# Fitting an antibody to a glutathione S-transferase domain protein

The starting design was an antibody Fv set against a helix of a glutathione S-transferase domain protein from Alphaproteobacteria.

Target sequence: MTPAYKILTVSEWAVAEAAGLYEGSDVDRADGFIHLSTDAQLHETARKHYAGRDDLMILTLDADHPPLKALIRWEPSRGGALFPHIYGDLRTEWVMAARPASVDADGRLRIDP

Starting design: VH: EVQLQESGPSLVKPSQTLSLTCSVTGDSTTSHSWSWIRKFPGNKLEYMGYILKFGLTIYHPSLKSRISITRDTSKNQHYLQLSSVTTEDTATYYCANNPYGYWGEGTLVTVSA VL: DIVLTQSPATLSVTPGDSVSLSCRASQSLERRVHWYQQKSHESPRLLIKYASKLQSGIPSRFSGSGSGTDFTLSINSVETEDFGMYFCQQMYTTFFTFGGGTKLEIK

Here is the predicted structure of the unmutated complex.
């Protein structure tokens, strides 16, 4: 099991879970893949892109789950580290956990249990 | 195979609380999102609200002050409560499994003095 | 506040006819429109997700098309079992809504 994480809005998740499929954020669709973070990358992603948001969800995925693994490419991003990217749609049945979260104005991520 | 069955009173007096149970077999109430939908006389459908896989609830704004959707995972059931009913709440009430579009058989609730 | 307007309200046809049912949205929904059938004395049944994805177990005479604000459900050669109500539904925002329905009835 290799955990990977997706930050999205509560509204995005509500629609996706109801429909069974997450197509990605506007940024994901413009880039052509769904952006994920490793555990080591999650807090910096939250700080850089989601500061001041109180309407978030954190999804936990298993990057080794065979149907998901077939869609994942590990690609360099800013700083040269490899980030997991989903080339395709995320089926909501692949999500292991979805937890409400917020990022304060200072960029600190808080995840509800 | 997922099966859904609504149960509860068929007659409710104005100002009382309508309480319905959806019993689920073949799946867990925590495996998918679950909805309550009603059909008025005249074939108008209204999506009342839903509970997400991980427990977050979303309610239609027109019902927000009167509606509660909850679940009991040990009984594999989810529940609708609608307070302060009027004759305008007379409808057939359905529970549904959002990702697969499966609906229960529905239960007619008449609100009458 | 997304309004879905279905037309016609009633469509009277003879079995064997091919028909199209319209669903128009008050704003772009991309492809996030779904179609349901409700026959007399039955629960609604999902036919099509995401404008055009035919669900398992639904006859191939059903098809869906459209994107943005205009969506169509087509039935190629209507069979007697197809008579009933048809609803479109949007899942674009968190507050899902249905169209008013089209009744497909025998001429």

Antibody residues carry H: or L: for the heavy or light chain and are numbered sequentially along each, while target residues have no prefix. Every structure and outcome here was computed, and none was measured.

The heavy chain covered Trp13, Ala14, Glu17 and Ala18 on the helix, mostly through CDR-H2. The light chain met Ser11, Val15, Ala18 and Ala19, then reached Leu21 and Glu23 in the adjoining loop. Each round altered the template, meaning the best design so far, and was judged against it.

## The light chain along the helix and loop

Round 1 changed L:Thr94 to Gly in CDR-L3, where the threonine had rested on Ser11. The modeled complex suggested looser binding, so the template stayed. The glycine's backbone hydrogen-bonded to Ser11, but L:Lys49 lost its bond to the Ala19 backbone and L:Tyr50 left Leu21. A more flexible loop may have seated the light chain less well.

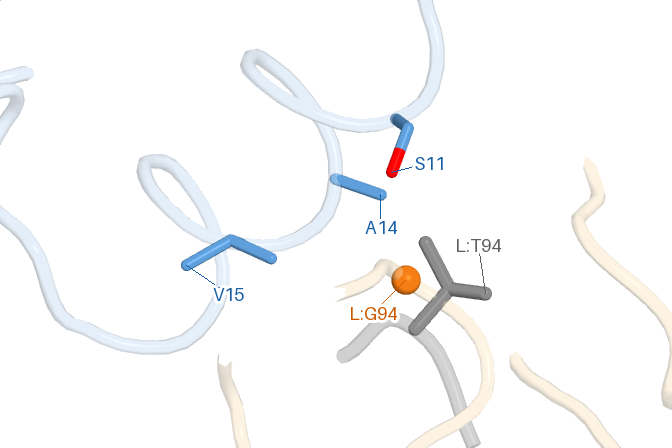
L:Thr94 to Gly near Ser11, Ala14 and Val15, with the old side chain gray, the new one orange and target residues blue. Throughout, dashed lines are the polar contacts of just the one model drawn; the description keeps to bonds found in a majority of the models.

Round 2 changed L:Tyr50 to Trp, replacing a CDR-L2 ring that lay against Leu21. With tryptophan in place, predicted binding fell, and the change was dropped. The larger ring touched Ala19, Leu21 and Glu23, so the contacts offered no clear explanation.

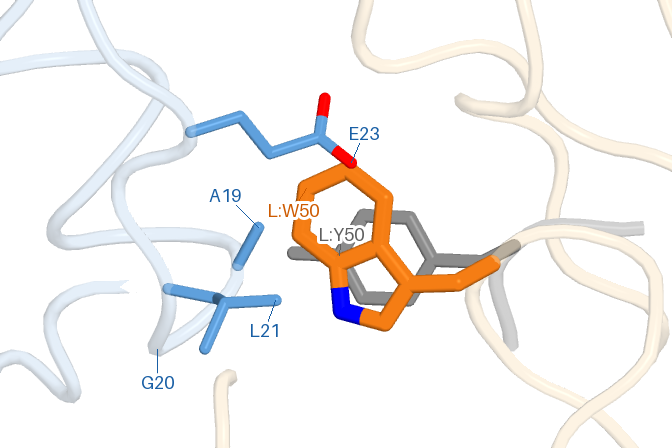
L:Tyr50 to Trp beside Ala19, Gly20, Leu21 and Glu23.

## The heavy chain around Glu17

Round 3 changed H:Lys53 to Ser. The lysine had leaned on Glu17 and hydrogen-bonded to it through its own backbone. The computed verdict was improved binding, and this became the template. Serine kept the backbone bond and added a side-chain bond to Glu17, while L:Tyr50 gained one to the Leu21 backbone. A short hydroxyl probably met the carboxylate more readily than a long, mobile lysine.

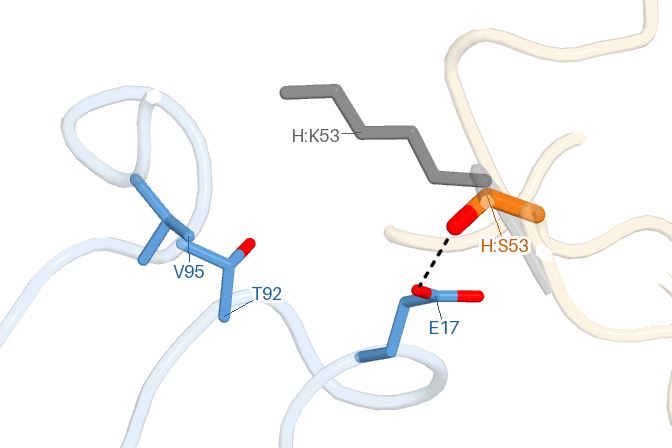
H:Lys53 to Ser with Glu17, Thr92 and Val95.

Round 4 changed H:Ser33 to Gln, at a CDR-H1 position touching Glu17. The interface was predicted to become much weaker, and serine stayed. Glutamine reached Ala14 and bonded to its backbone, but the antibody shifted, losing the salt bridge from L:Arg32 to Glu23 and light-chain bonds to the Ala19 and Leu21 backbones. The longer side chain likely did not fit so close to the helix.

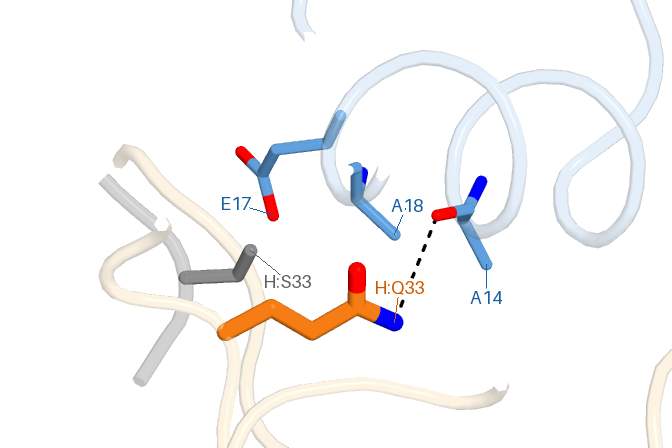
H:Ser33 to Gln beside Ala14, Glu17 and Ala18.

Round 5 paired H:Gly101 to Asp with L:Thr93 to Asn. The glycine had no lasting target contact, and the threonine only grazed Val15. The pair made no real difference to modeled complex formation and was not kept. Both new residues remained just as peripheral, which probably explained the indifference.

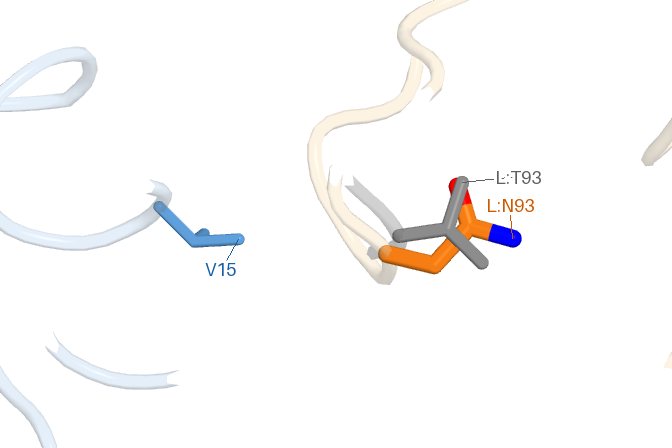
L:Thr93 to Asn near Val15.

Round 6 combined H:Ser33 to Met with H:Pro99 to Tyr. The serine had touched Glu17, and the CDR-H3 proline had covered Ala19 and Gly20. The model suggested looser binding, and the template stood. Methionine met Glu17 and Ala18, tyrosine touched only Gly20, and H:Phe54 moved from Trp13 and Met57 to Val95 and Met96. Added bulk may have displaced the loops, though neither change could be blamed alone.

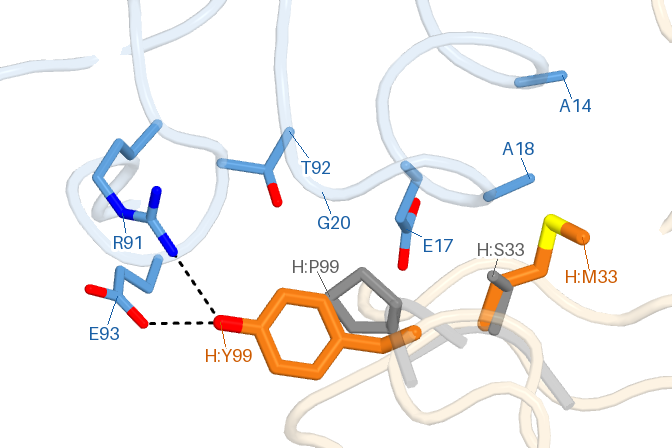
H:Ser33 to Met and H:Pro99 to Tyr among Ala14, Glu17, Ala18, Gly20, Arg91, Thr92 and Glu93.

Round 7 changed H:Phe54 to Val. In this template the ring lay against Trp13, Met57 and Pro100. With valine in place, predicted binding rose, and the change was carried forward. Valine kept only the Met57 contact, but H:Tyr50 and H:Ile58 settled onto Ala14. A smaller hydrophobic residue may have let CDR-H2 sit closer to the helix.

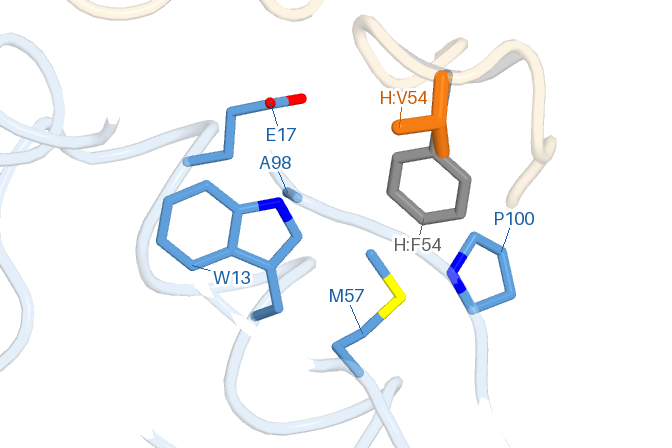
H:Phe54 to Val with Trp13, Glu17, Met57, Ala98 and Pro100.

Round 8 joined H:Ser33 to Asn with H:Asn98 to Asp. Both old residues touched Ala18, and the serine now hydrogen-bonded to Glu17. The computed verdict was sharply reduced binding, so both were discarded. The new asparagine bonded to Glu17 and the Ala14 backbone, but the aspartate hardly reached Ala18, and H:Ile58 and H:Pro99 lost their contacts with Ala14 and Ala19. Crowding, a negative charge beside an acidic, alanine-rich helix, or both could have been responsible.

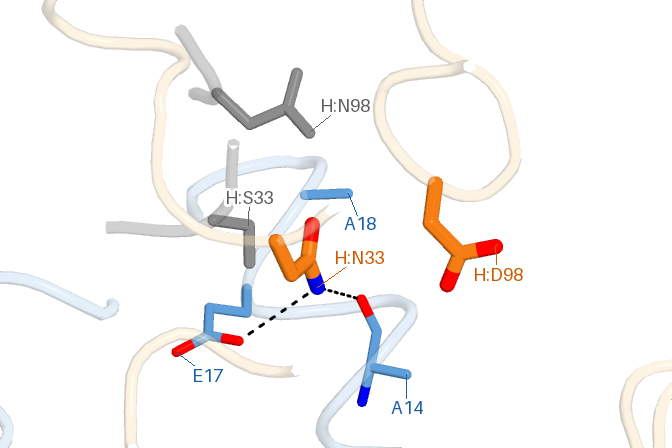
H:Ser33 to Asn and H:Asn98 to Asp beside Ala14, Glu17 and Ala18.

## The helix alanines and the surrounding rim

Round 9 made two changes, H:Ile58 to Phe and H:Pro99 to Ala. The isoleucine had rested on Ala14, and the proline on Ala19 and Gly20. The interface was predicted to become stronger, and both entered the template. Phenylalanine stayed on Ala14, while the alanine formed a backbone-to-backbone hydrogen bond with Ala18. Unlike proline, alanine has a backbone NH to donate, a plausible benefit, although the ring's share could not be separated. The gain came despite L:Arg32 losing its salt bridge to Glu23.

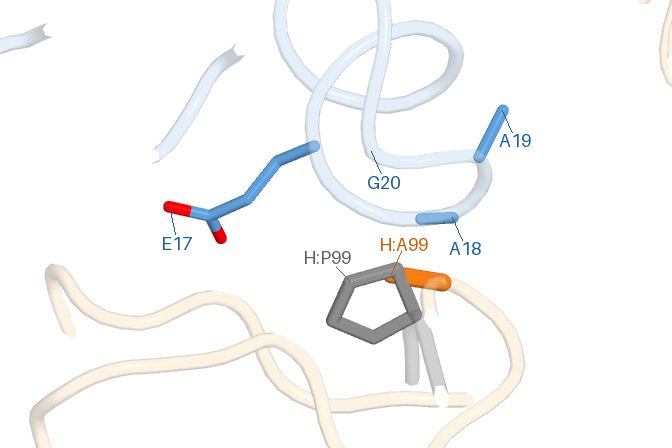
H:Pro99 to Ala beside Glu17, Ala18, Ala19 and Gly20.

Round 10 changed H:His32 to Tyr, where the histidine just brushed Glu17. Modeled complex formation was about the same, and histidine stayed. Tyrosine made equally faint contact, apparently too distant to matter.

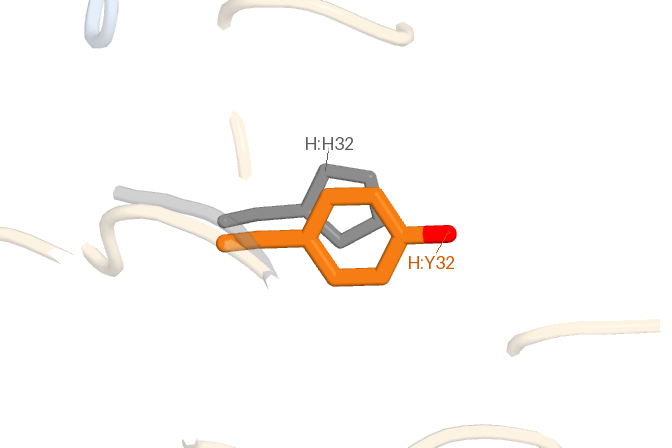
H:His32 to Tyr, with no target residue close enough to draw.

Round 11 combined H:Tyr50 to Trp with L:Arg32 to Ser. The tyrosine sat on Ala14, and the arginine lay near the similarly charged Arg29. The modeled complex suggested far looser binding, and the pair was rejected. Tryptophan still touched Ala14, serine made no lasting contact, and L:Arg31 gained a salt bridge to Glu23. These contacts did not account for the drop.

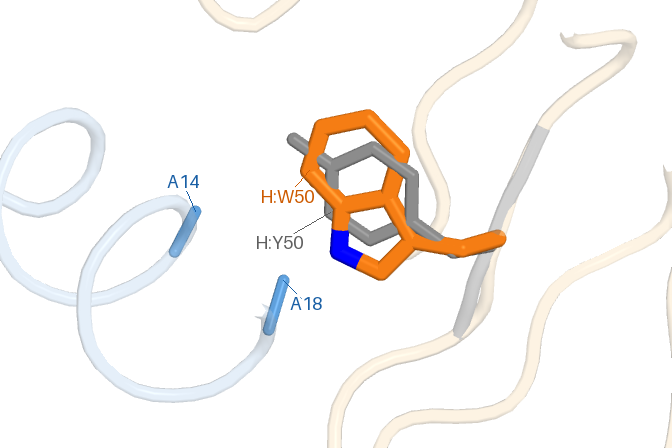
H:Tyr50 to Trp beside Ala14 and Ala18.

Round 12 changed H:His32 to Arg, again replacing the faint contact with Glu17. With arginine in place, predicted binding stayed level, as did the template. Arginine never engaged the target consistently, so its charge presumably went unused.

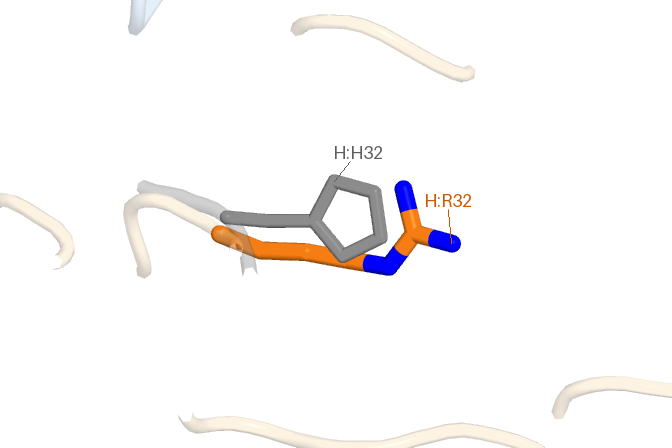
H:His32 to Arg, with no target residue near enough to show.

Round 13 changed H:Tyr50 to Val, removing the ring that sat on Ala14. The computed verdict was reduced binding, and tyrosine was retained. Valine had no stable target contact, and H:Leu52 came off Glu17. It was probably too short to reach the helix.

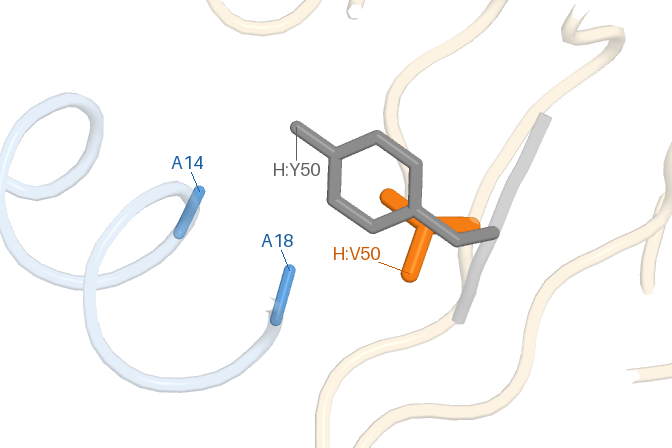
H:Tyr50 to Val near Ala14 and Ala18.

Round 14 tried L:Arg32 to Ser alone, at the position near Arg29. The interface was predicted to be neither stronger nor weaker, and the template stayed. Serine made no lasting contact, and L:Arg31 again paired with Glu23. This pointed to H:Trp50, alone or together with the serine, as the problem in round 11, perhaps through excess bulk.

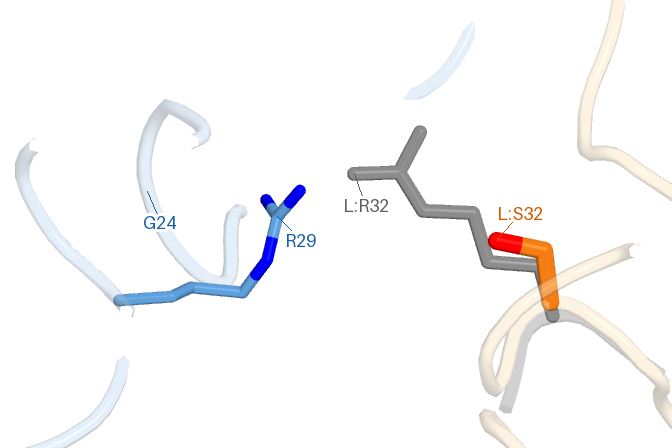
L:Arg32 to Ser near Gly24 and Arg29.

Round 15 changed H:Tyr100 to Lys, replacing a CDR-H3 residue that hydrogen-bonded to Glu93. This made little difference to modeled complex formation and was not adopted. Lysine formed no persistent contact despite the opposite charge, suggesting that the tyrosine's bond had contributed little.

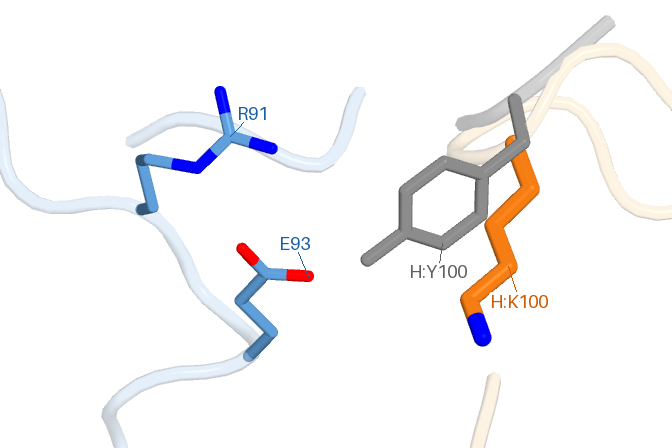
H:Tyr100 to Lys near Arg91 and Glu93.

## What this target wants from a binder

The best design came from round 9 and carried H:Ser53, H:Val54, H:Phe58 and H:Ala99. It had a confidently modeled interface and was predicted to bind far better than the start.

Final design: VH: EVQLQESGPSLVKPSQTLSLTCSVTGDSTTSHSWSWIRKFPGNKLEYMGYILSVGLTFYHPSLKSRISITRDTSKNQHYLQLSSVTTEDTATYYCANNAYGYWGEGTLVTVSA VL: DIVLTQSPATLSVTPGDSVSLSCRASQSLERRVHWYQQKSHESPRLLIKYASKLQSGIPSRFSGSGSGTDFTLSINSVETEDFGMYFCQQMYTTFFTFGGGTKLEIK

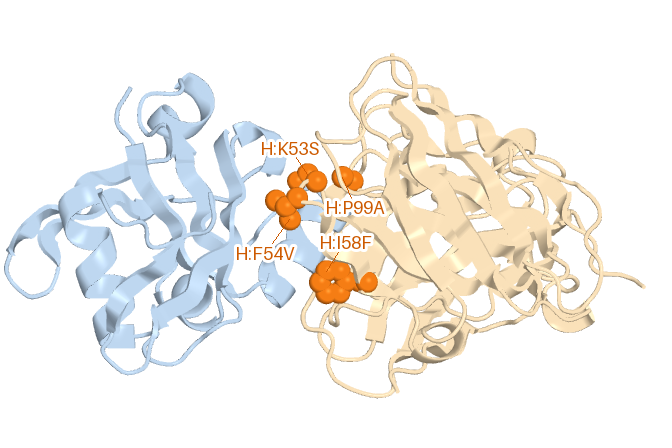
The whole final complex, with the target pale blue, the binder pale orange and side chains that differ from the start as orange spheres.

The predictions favored a close fit to the helix from Ala14 to Ala19. Glu17 suited a short hydrogen-bonding partner, H:Ser53, and the nearby Met57 patch suited a compact hydrophobic H:Val54. Ala14 was best covered by H:Tyr50, with H:Leu52 and H:Phe58 alongside, and H:Ala99 offered Ala18 a backbone bond, though it was only tested together with H:Phe58. On the light chain, the models preferred L:Tyr50 at Leu21 and L:Thr94 at Ser11, while the untested L:Met91 and L:Phe96 covered Val15, Ala18 and Ala19.

The predictions argued against enlarging H:Ser33, since every design that did so fared worse, and against moving H:Tyr50 to either a smaller or a larger side chain. Changes at H:His32, L:Arg32 and H:Tyr100 offered nothing by themselves. Extra contacts did not reliably mean stronger predicted binding, and side chains that let the whole antibody stay seated on the helix appeared to matter more.